# Mutating a nanobody against a C-type lysozyme inhibitor domain

The site on this target, a C-type lysozyme inhibitor domain-containing protein from Rhodoplanes elegans, posed a mixed chemical problem. Its strands carry hydrophobic side chains among charged and polar ones, with loops alongside, so a binder has to cover the greasy surface without stranding polar groups.

Target sequence: MYITASAIVISLVVAAGAQEGQRLSCTGAMIEPTALAKTPQTIQVTVKSGNVSVDAGGKTTDARVVSNNTIQLKFEAGDLVGEYFHYTGQLFIIYPSGHLAQMTCSKK

Starting nanobody: EVQLQASGGGLVQAGGSLRLSCAASRSLSGIIRTGWYRQAPGKQRELVASIYFNGRTYYPDSVKGRFAISRDNAENTVYLQMNSLKPEDTAVYYCNTWDLDLRSFWGQGTQVTVSS

Backbone model:
Amino acid sequence: MYITASAIVISLVVAAGAQEGQRLSCTGAMIEPTALAKTPQTIQVTVKSGNVSVDAGGKTTDARVVSNNTIQLKFEAGDLVGEYFHYTGQLFIIYPSGHLAQMTCSKK
Amino acid sequence: EVQLQASGGGLVQAGGSLRLSCAASRSLSGIIRTGWYRQAPGKQRELVASIYFNGRTYYPDSVKGRFAISRDNAENTVYLQMNSLKPEDTAVYYCNTWDLDLRSFWGQGTQVTVSS
Repeated sequence: MYITASAIVISLVVAAGAQEGQRLSCTGAMIEPTALAKTPQTIQVTVKSGNVSVDAGGKTTDARVVSNNTIQLKFEAGDLVGEYFHYTGQLFIIYPSGHLAQMTCSKK
Repeated sequence: EVQLQASGGGLVQAGGSLRLSCAASRSLSGIIRTGWYRQAPGKQRELVASIYFNGRTYYPDSVKGRFAISRDNAENTVYLQMNSLKPEDTAVYYCNTWDLDLRSFWGQGTQVTVSS
């Protein structure tokens, strides 16, 4: 009497961060390097083909994805660095000028 | 909430160096930005250095190349190394942190006096 044991391989489908085509609609503030003044800001972020497209005021910046996992999406364009935190919905962009965008985003 | 203790100020000759310390009451892991500011009598407060959560730094032209900001996460401390000091660097120096919600916290100032 042979008992065949099937090994059940449970493959957990873990969301690996932002998906291709993911759009983020973000609102918040652009903060001057002095941190003493800030201006309202809106941006749109789109994930595409290993890149991120950042659209602010009709001007688009393409940034390279550095890390894309369940915790955060990191991207760079030259000295511009951006980091989106999935859990809080917060986006931070650090500009070469020293400006900081602090945004709250909703997924579209 | 973060409490900050700034220290390391004093009297120094022109051309000399000082290192300021800003010790945080808790881990810096929740801090997006730490900045050093200075204010001389009758002047507006100005930023002299900042460091972000990813280690990037920023300096205005007036101090670039002379001042360096650094962070020690194990000691929960941010430093400002000031070299080639000039009399015009005389001011009260303050440190400031911003958390992820952009709540800002200020340390008490430390006096830096540069004599000619």

Residues are numbered sequentially along each chain, not by an antibody scheme. All structures and mutation effects were computed rather than measured.

## D101W

Binder Asp101, in CDR3, had no stable contact with the target. Tryptophan here was predicted to be strongly beneficial, and the variant became the baseline.

Trp101 found no lasting partner either. Elsewhere, binder Ile32 gained packing against target Gln102, and the backbone of binder Leu102 hydrogen-bonded to target Lys38. Binder Arg33 and Tyr37 lost their bonds to the backbone of target Pro33 and Thr34. The benefit may have been indirect, perhaps through the shape of CDR3.

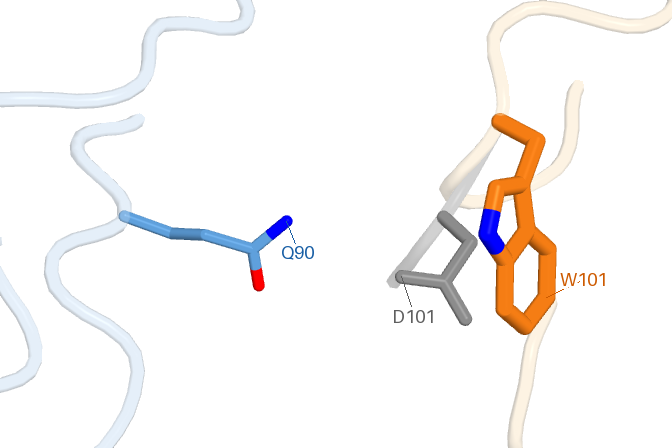
D101W near target Gln90, with the old side chain in gray, the new one in orange and target residues in blue. Only one of the repeated predictions is pictured each time, with dashes for its possible hydrogen bonds; a bond that most other predictions lack is treated as absent in the text.

## L102G

In CDR3, binder Leu102 lay against target Ile31, Lys38 and Gln102, with its backbone bonded to Lys38. Removing the side chain was predicted to be strongly deleterious.

Gly102 only grazed target Gln102, and the bond to Lys38 disappeared, as did one between binder Asn54 and target Glu83. Lost packing and a looser loop probably both mattered in this background.

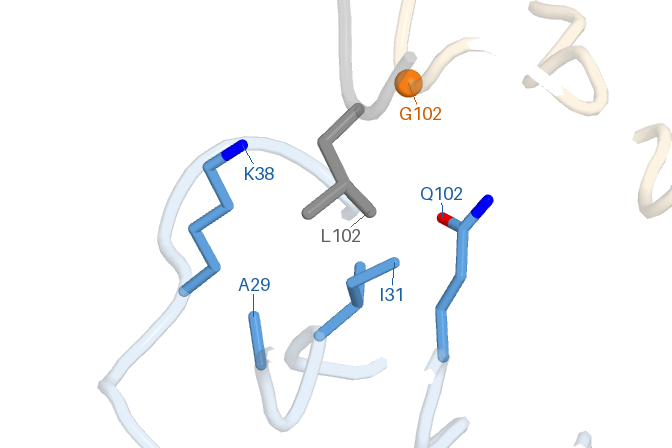
L102G with target Ile31, Lys38 and Gln102.

## I32Y

Binder Ile32, in CDR1, rested on target Phe92, Leu100 and Gln102. The mutation to tyrosine was predicted to be highly deleterious.

No reliable pose emerged. A long, polar-tipped ring may not fit where the compact isoleucine sat.

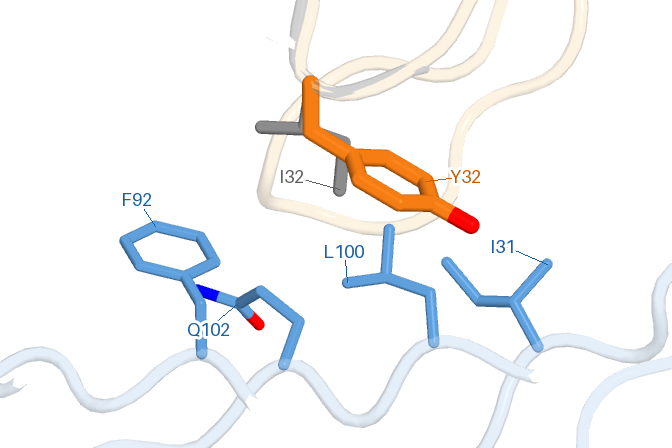
I32Y overlaid on the baseline pose, with target Phe92, Leu100 and Gln102.

## R33P

Arg33, in the binder's CDR1, hydrogen-bonded to the backbone of target Glu32 and Gly98. Proline had a large, deleterious predicted effect.

The complex could not be modelled with confidence. Proline restricts the backbone and lacks an amide hydrogen, so it may have distorted the end of CDR1.

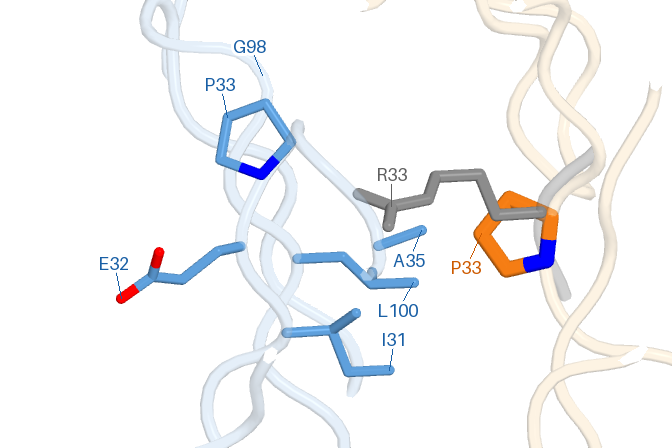
R33P overlaid on the baseline pose, with target Glu32, Pro33 and Gly98.

## Y52F+Y58K+N96D

In CDR2, binder Tyr52 contacted target Ile94 and Leu100 and bonded to the Gly98 backbone, while binder Tyr58 covered target Ser97 and Gly98. Asn96, in CDR3, only brushed target Ala35. Together, the mutations were predicted to be strongly deleterious.

The variant had no dependable pose. Losing the Tyr52 hydroxyl was one plausible cause, but the three effects could not be separated.

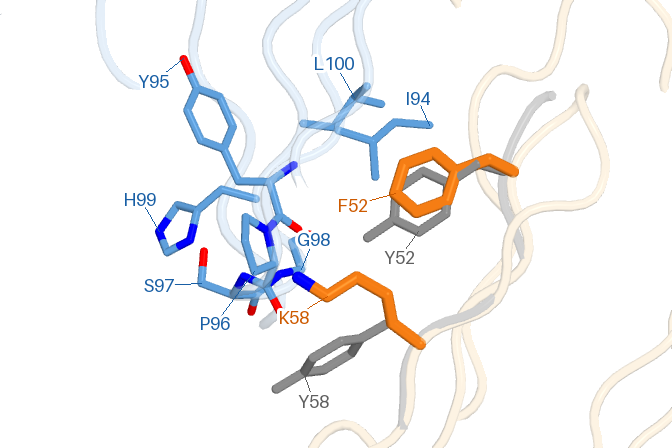
Y52F+Y58K overlaid on the baseline pose, with target Ile94, Ser97, Gly98 and Leu100.

## R33L

Binder Arg33, still bonded to the backbone of target Glu32 and Gly98, was changed to leucine. This was predicted to be beneficial, and R33L joined D101W in the baseline.

Leu33 packed against target Ile31 and Pro33, and the backbone of binder Leu100 gained a bond to target Gln102. A nonpolar side chain probably suited this patch better than a charged one, provided it spared the backbone the constraints of proline.

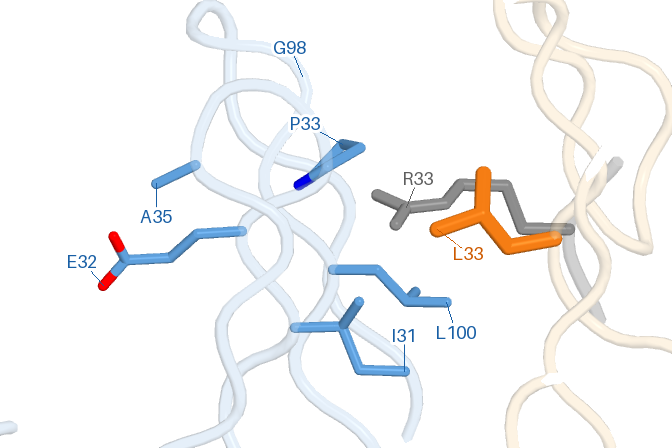
R33L with target Ile31, Glu32, Pro33 and Gly98.

## Y52S+F53P+Y58W

Three aromatic residues of CDR2 changed at once. Tyr52 had touched target Ile94, Gly98 and Leu100; Phe53 had touched target Glu83, Phe85 and Phe92; and Tyr58 had touched target Ser97 and Gly98. The combination was predicted to be severely deleterious.

The binder could not be placed reliably. Stripping two rings from a largely hydrophobic surface was a likely cost, though no single mutation could be blamed.

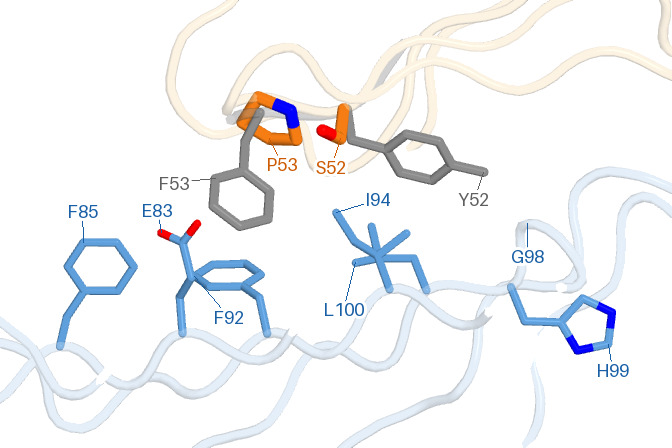
Y52S+F53P overlaid on the baseline pose, with target Glu83, Phe85, Phe92, Ile94 and Leu100.

## Y58R+L100R+L102G

Binder Tyr58 lay over target Ser97 and Gly98. In CDR3, binder Leu100 met target Phe92, and binder Leu102 met target Ile31, Lys38 and Gln102. The variant was predicted to be beneficial, and all three mutations entered the baseline.

Binder Arg58 hydrogen-bonded to the backbone of target Pro96 and Ser97. Binder Arg100 kept the contact with target Phe92 and added packing and hydrogen bonds to target Gln90, as suits a long aliphatic stem with a polar tip. Binder Gly102 retained its backbone bond to target Lys38 this time. The arginines may have offset a glycine that had been costly alone, but neither was tested separately.

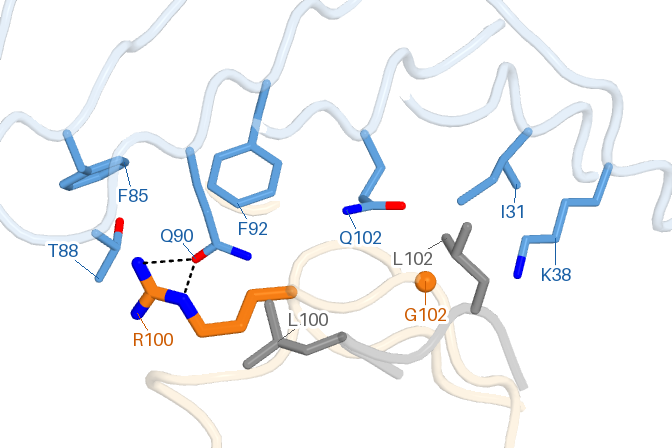
L100R+L102G with target Lys38, Gln90, Phe92 and Gln102.

## G102A

Binder Gly102 engaged the target only through its backbone bond to Lys38. Adding a methyl group was predicted to be neutral, so glycine stayed.

Ala102 kept the bond and touched target Gln102, apparently too small an addition to matter.

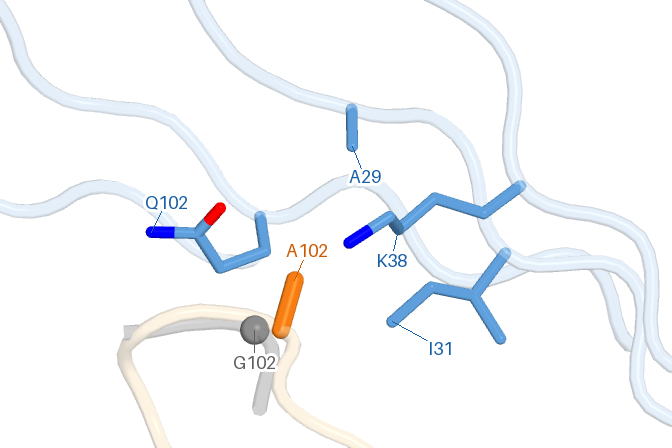
G102A with target Ile31, Lys38 and Gln102.

## Y52G

Binder Tyr52 sat against target Ile94, Gly98 and Leu100 and bonded to the Gly98 backbone. Glycine in its place was predicted to be strongly deleterious.

Gly52 scarcely reached target Ile94, and the pose shifted. Despite some new contacts, binder Ile32 left target Leu100 and Gln102, and binder Leu33 left target Pro33. The tyrosine therefore seemed to help position CDR1 on the target.

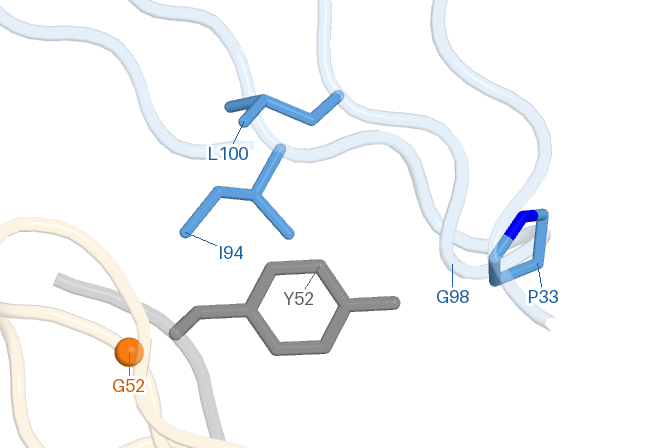
Y52G with target Pro33, Ile94, Gly98 and Leu100.

## Y52N

The same tyrosine, with its ring packing and its bond to target Gly98, was replaced by asparagine. The predicted effect was again highly deleterious.

Asn52 only skimmed target Val81 and Ile94, the pose moved, and the same CDR1 contacts were lost. A short polar group apparently could not supply the ring's bulk and reach.

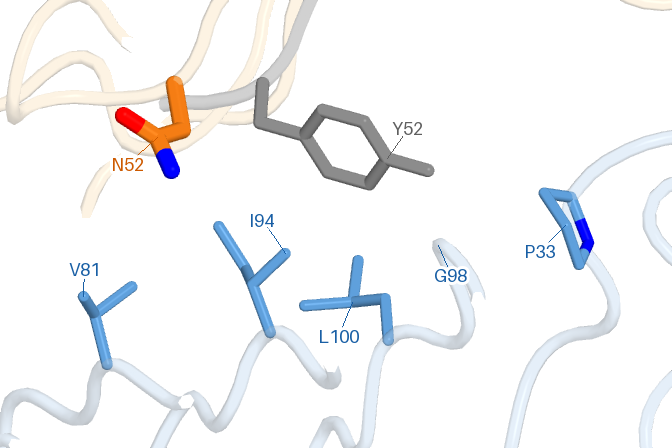
Y52N with target Val81, Ile94, Gly98 and Leu100.

## R58K

Binder Arg58, in CDR2, bonded to the backbone of target Pro96 and Ser97 and leaned on Gly98. Lysine was predicted to be neutral and was not adopted.

Lys58 preserved the contacts with target Pro96 and Gly98, suggesting that the bond to Ser97 was dispensable.

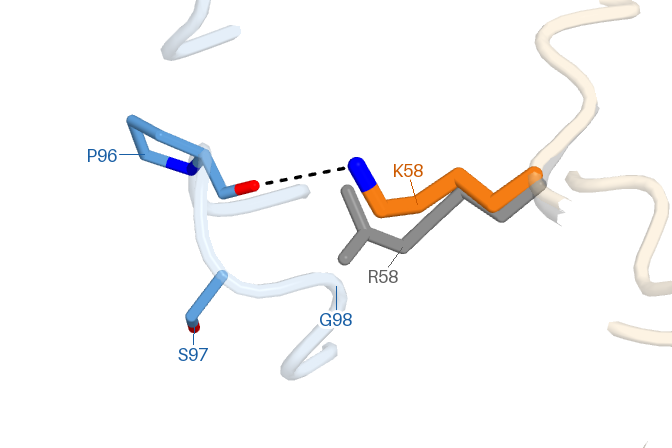
R58K with target Pro96, Ser97 and Gly98.

## W98F

In CDR3, binder Trp98 packed against target Ile31 and Lys38. The prediction for phenylalanine was neutral, leaving the baseline unchanged.

Phe98 held both contacts and also met target Leu36, so the smaller ring appeared sufficient.

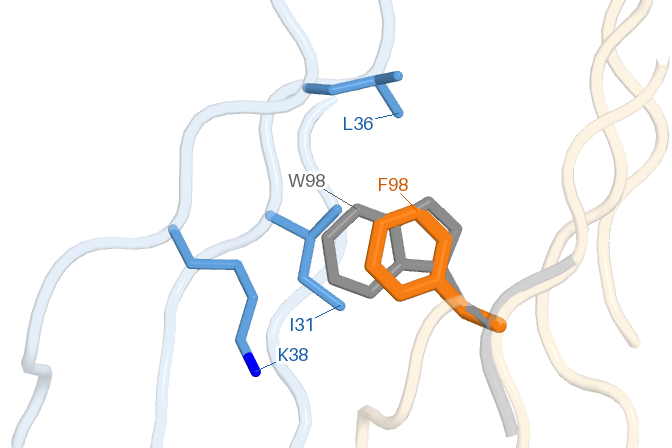
W98F with target Ile31, Leu36 and Lys38.

## R56K

Binder Arg56, in CDR2, bonded to the backbone of target Asp79 and touched Ile94. The swap to lysine was predicted to be neutral, and arginine remained.

Lys56 kept the bond but lost the packing, which probably contributed little.

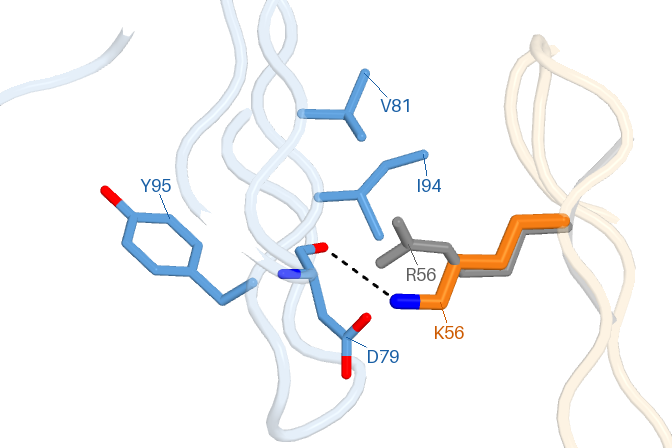
R56K with target Asp79, Val81 and Ile94.

## R58T

Binder Arg58, which contacted the target loop from Pro96 to Gly98, was shortened to threonine. This too was predicted to be neutral and was not carried forward.

Thr58 made no persistent contact. The arginine's hydrogen bonds thus seemed to add little, perhaps because water could serve that loop equally well.

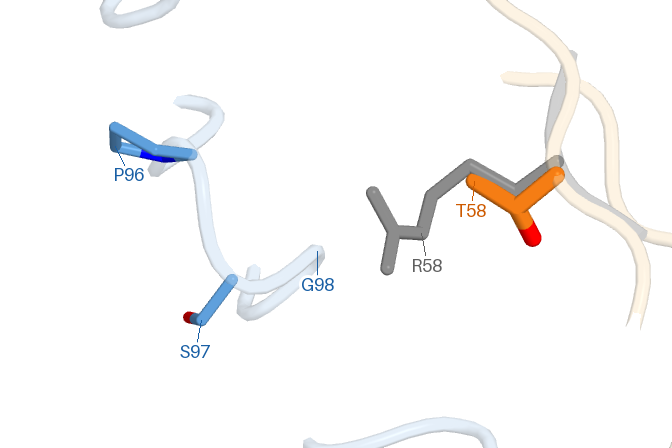
R58T with target Pro96, Ser97 and Gly98.

## Y52W+F53L+N54G

In CDR2, Tyr52 contacted target Ile94, Gly98 and Leu100, and Phe53 covered target Glu83, Phe92, Ile94 and Leu100. Binder Asn54 lightly touched target Val81, Glu83 and Ile94. Changing all three was predicted to be strongly deleterious.

No trustworthy pose resulted. Altered ring sizes and added flexibility may have spoiled the fit, but the individual effects remained unknown.

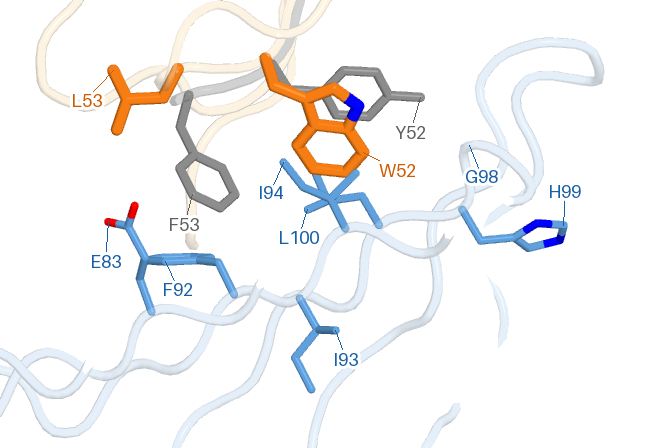
Y52W+F53L overlaid on the baseline pose, with target Glu83, Phe92, Ile94, Gly98 and Leu100.

## D101W+R33L+Y58R+L100R+L102G

The best design carried these five mutations. Together they were predicted to be strongly beneficial relative to the start, and the interface was modelled with confidence.

Final sequence: EVQLQASGGGLVQAGGSLRLSCAASRSLSGIILTGWYRQAPGKQRELVASIYFNGRTRYPDSVKGRFAISRDNAENTVYLQMNSLKPEDTAVYYCNTWDRWGRSFWGQGTQVTVSS

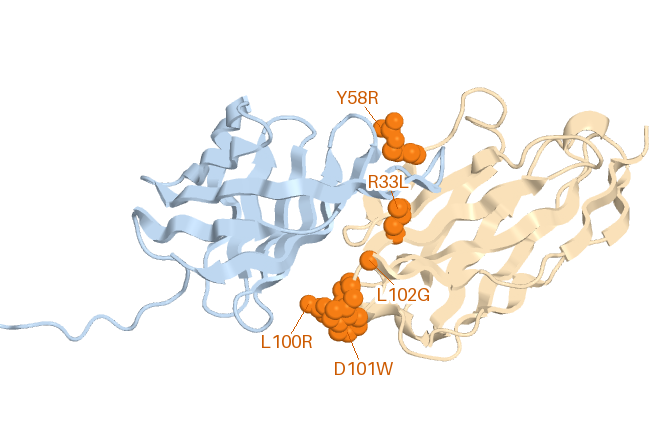
The final complex, with the target in pale blue, the binder in pale orange and the mutated side chains as orange spheres.

The predictions favored a binder that covered target Phe92, Ile94 and Leu100 with well-fitted hydrophobic side chains. On the binder, that meant a compact isoleucine at 32 and a tyrosine at 52, which combined ring packing with a bond to the backbone of target Gly98. Binder Phe53 shared this surface, although it was never mutated alone. At binder position 33, leucine was preferred to arginine beside target Pro33.

In CDR3, the predictions accepted tryptophan or phenylalanine at 98 and favored tryptophan at 101, for reasons its own contacts did not explain. Binder Arg100, spanning target Gln90 and Phe92, was supported only as part of a combination. Glycine or alanine served at 102 in that background, where the backbone bond to target Lys38 survived.

The binder positions facing the target's loops were more tolerant: 56 accepted lysine, and 58 accepted lysine or threonine. The changes to avoid, by prediction, were tyrosine at 32, proline at 33, small residues at 52, glycine at 102 without its accompanying mutations, and multiple substitutions that removed Tyr52.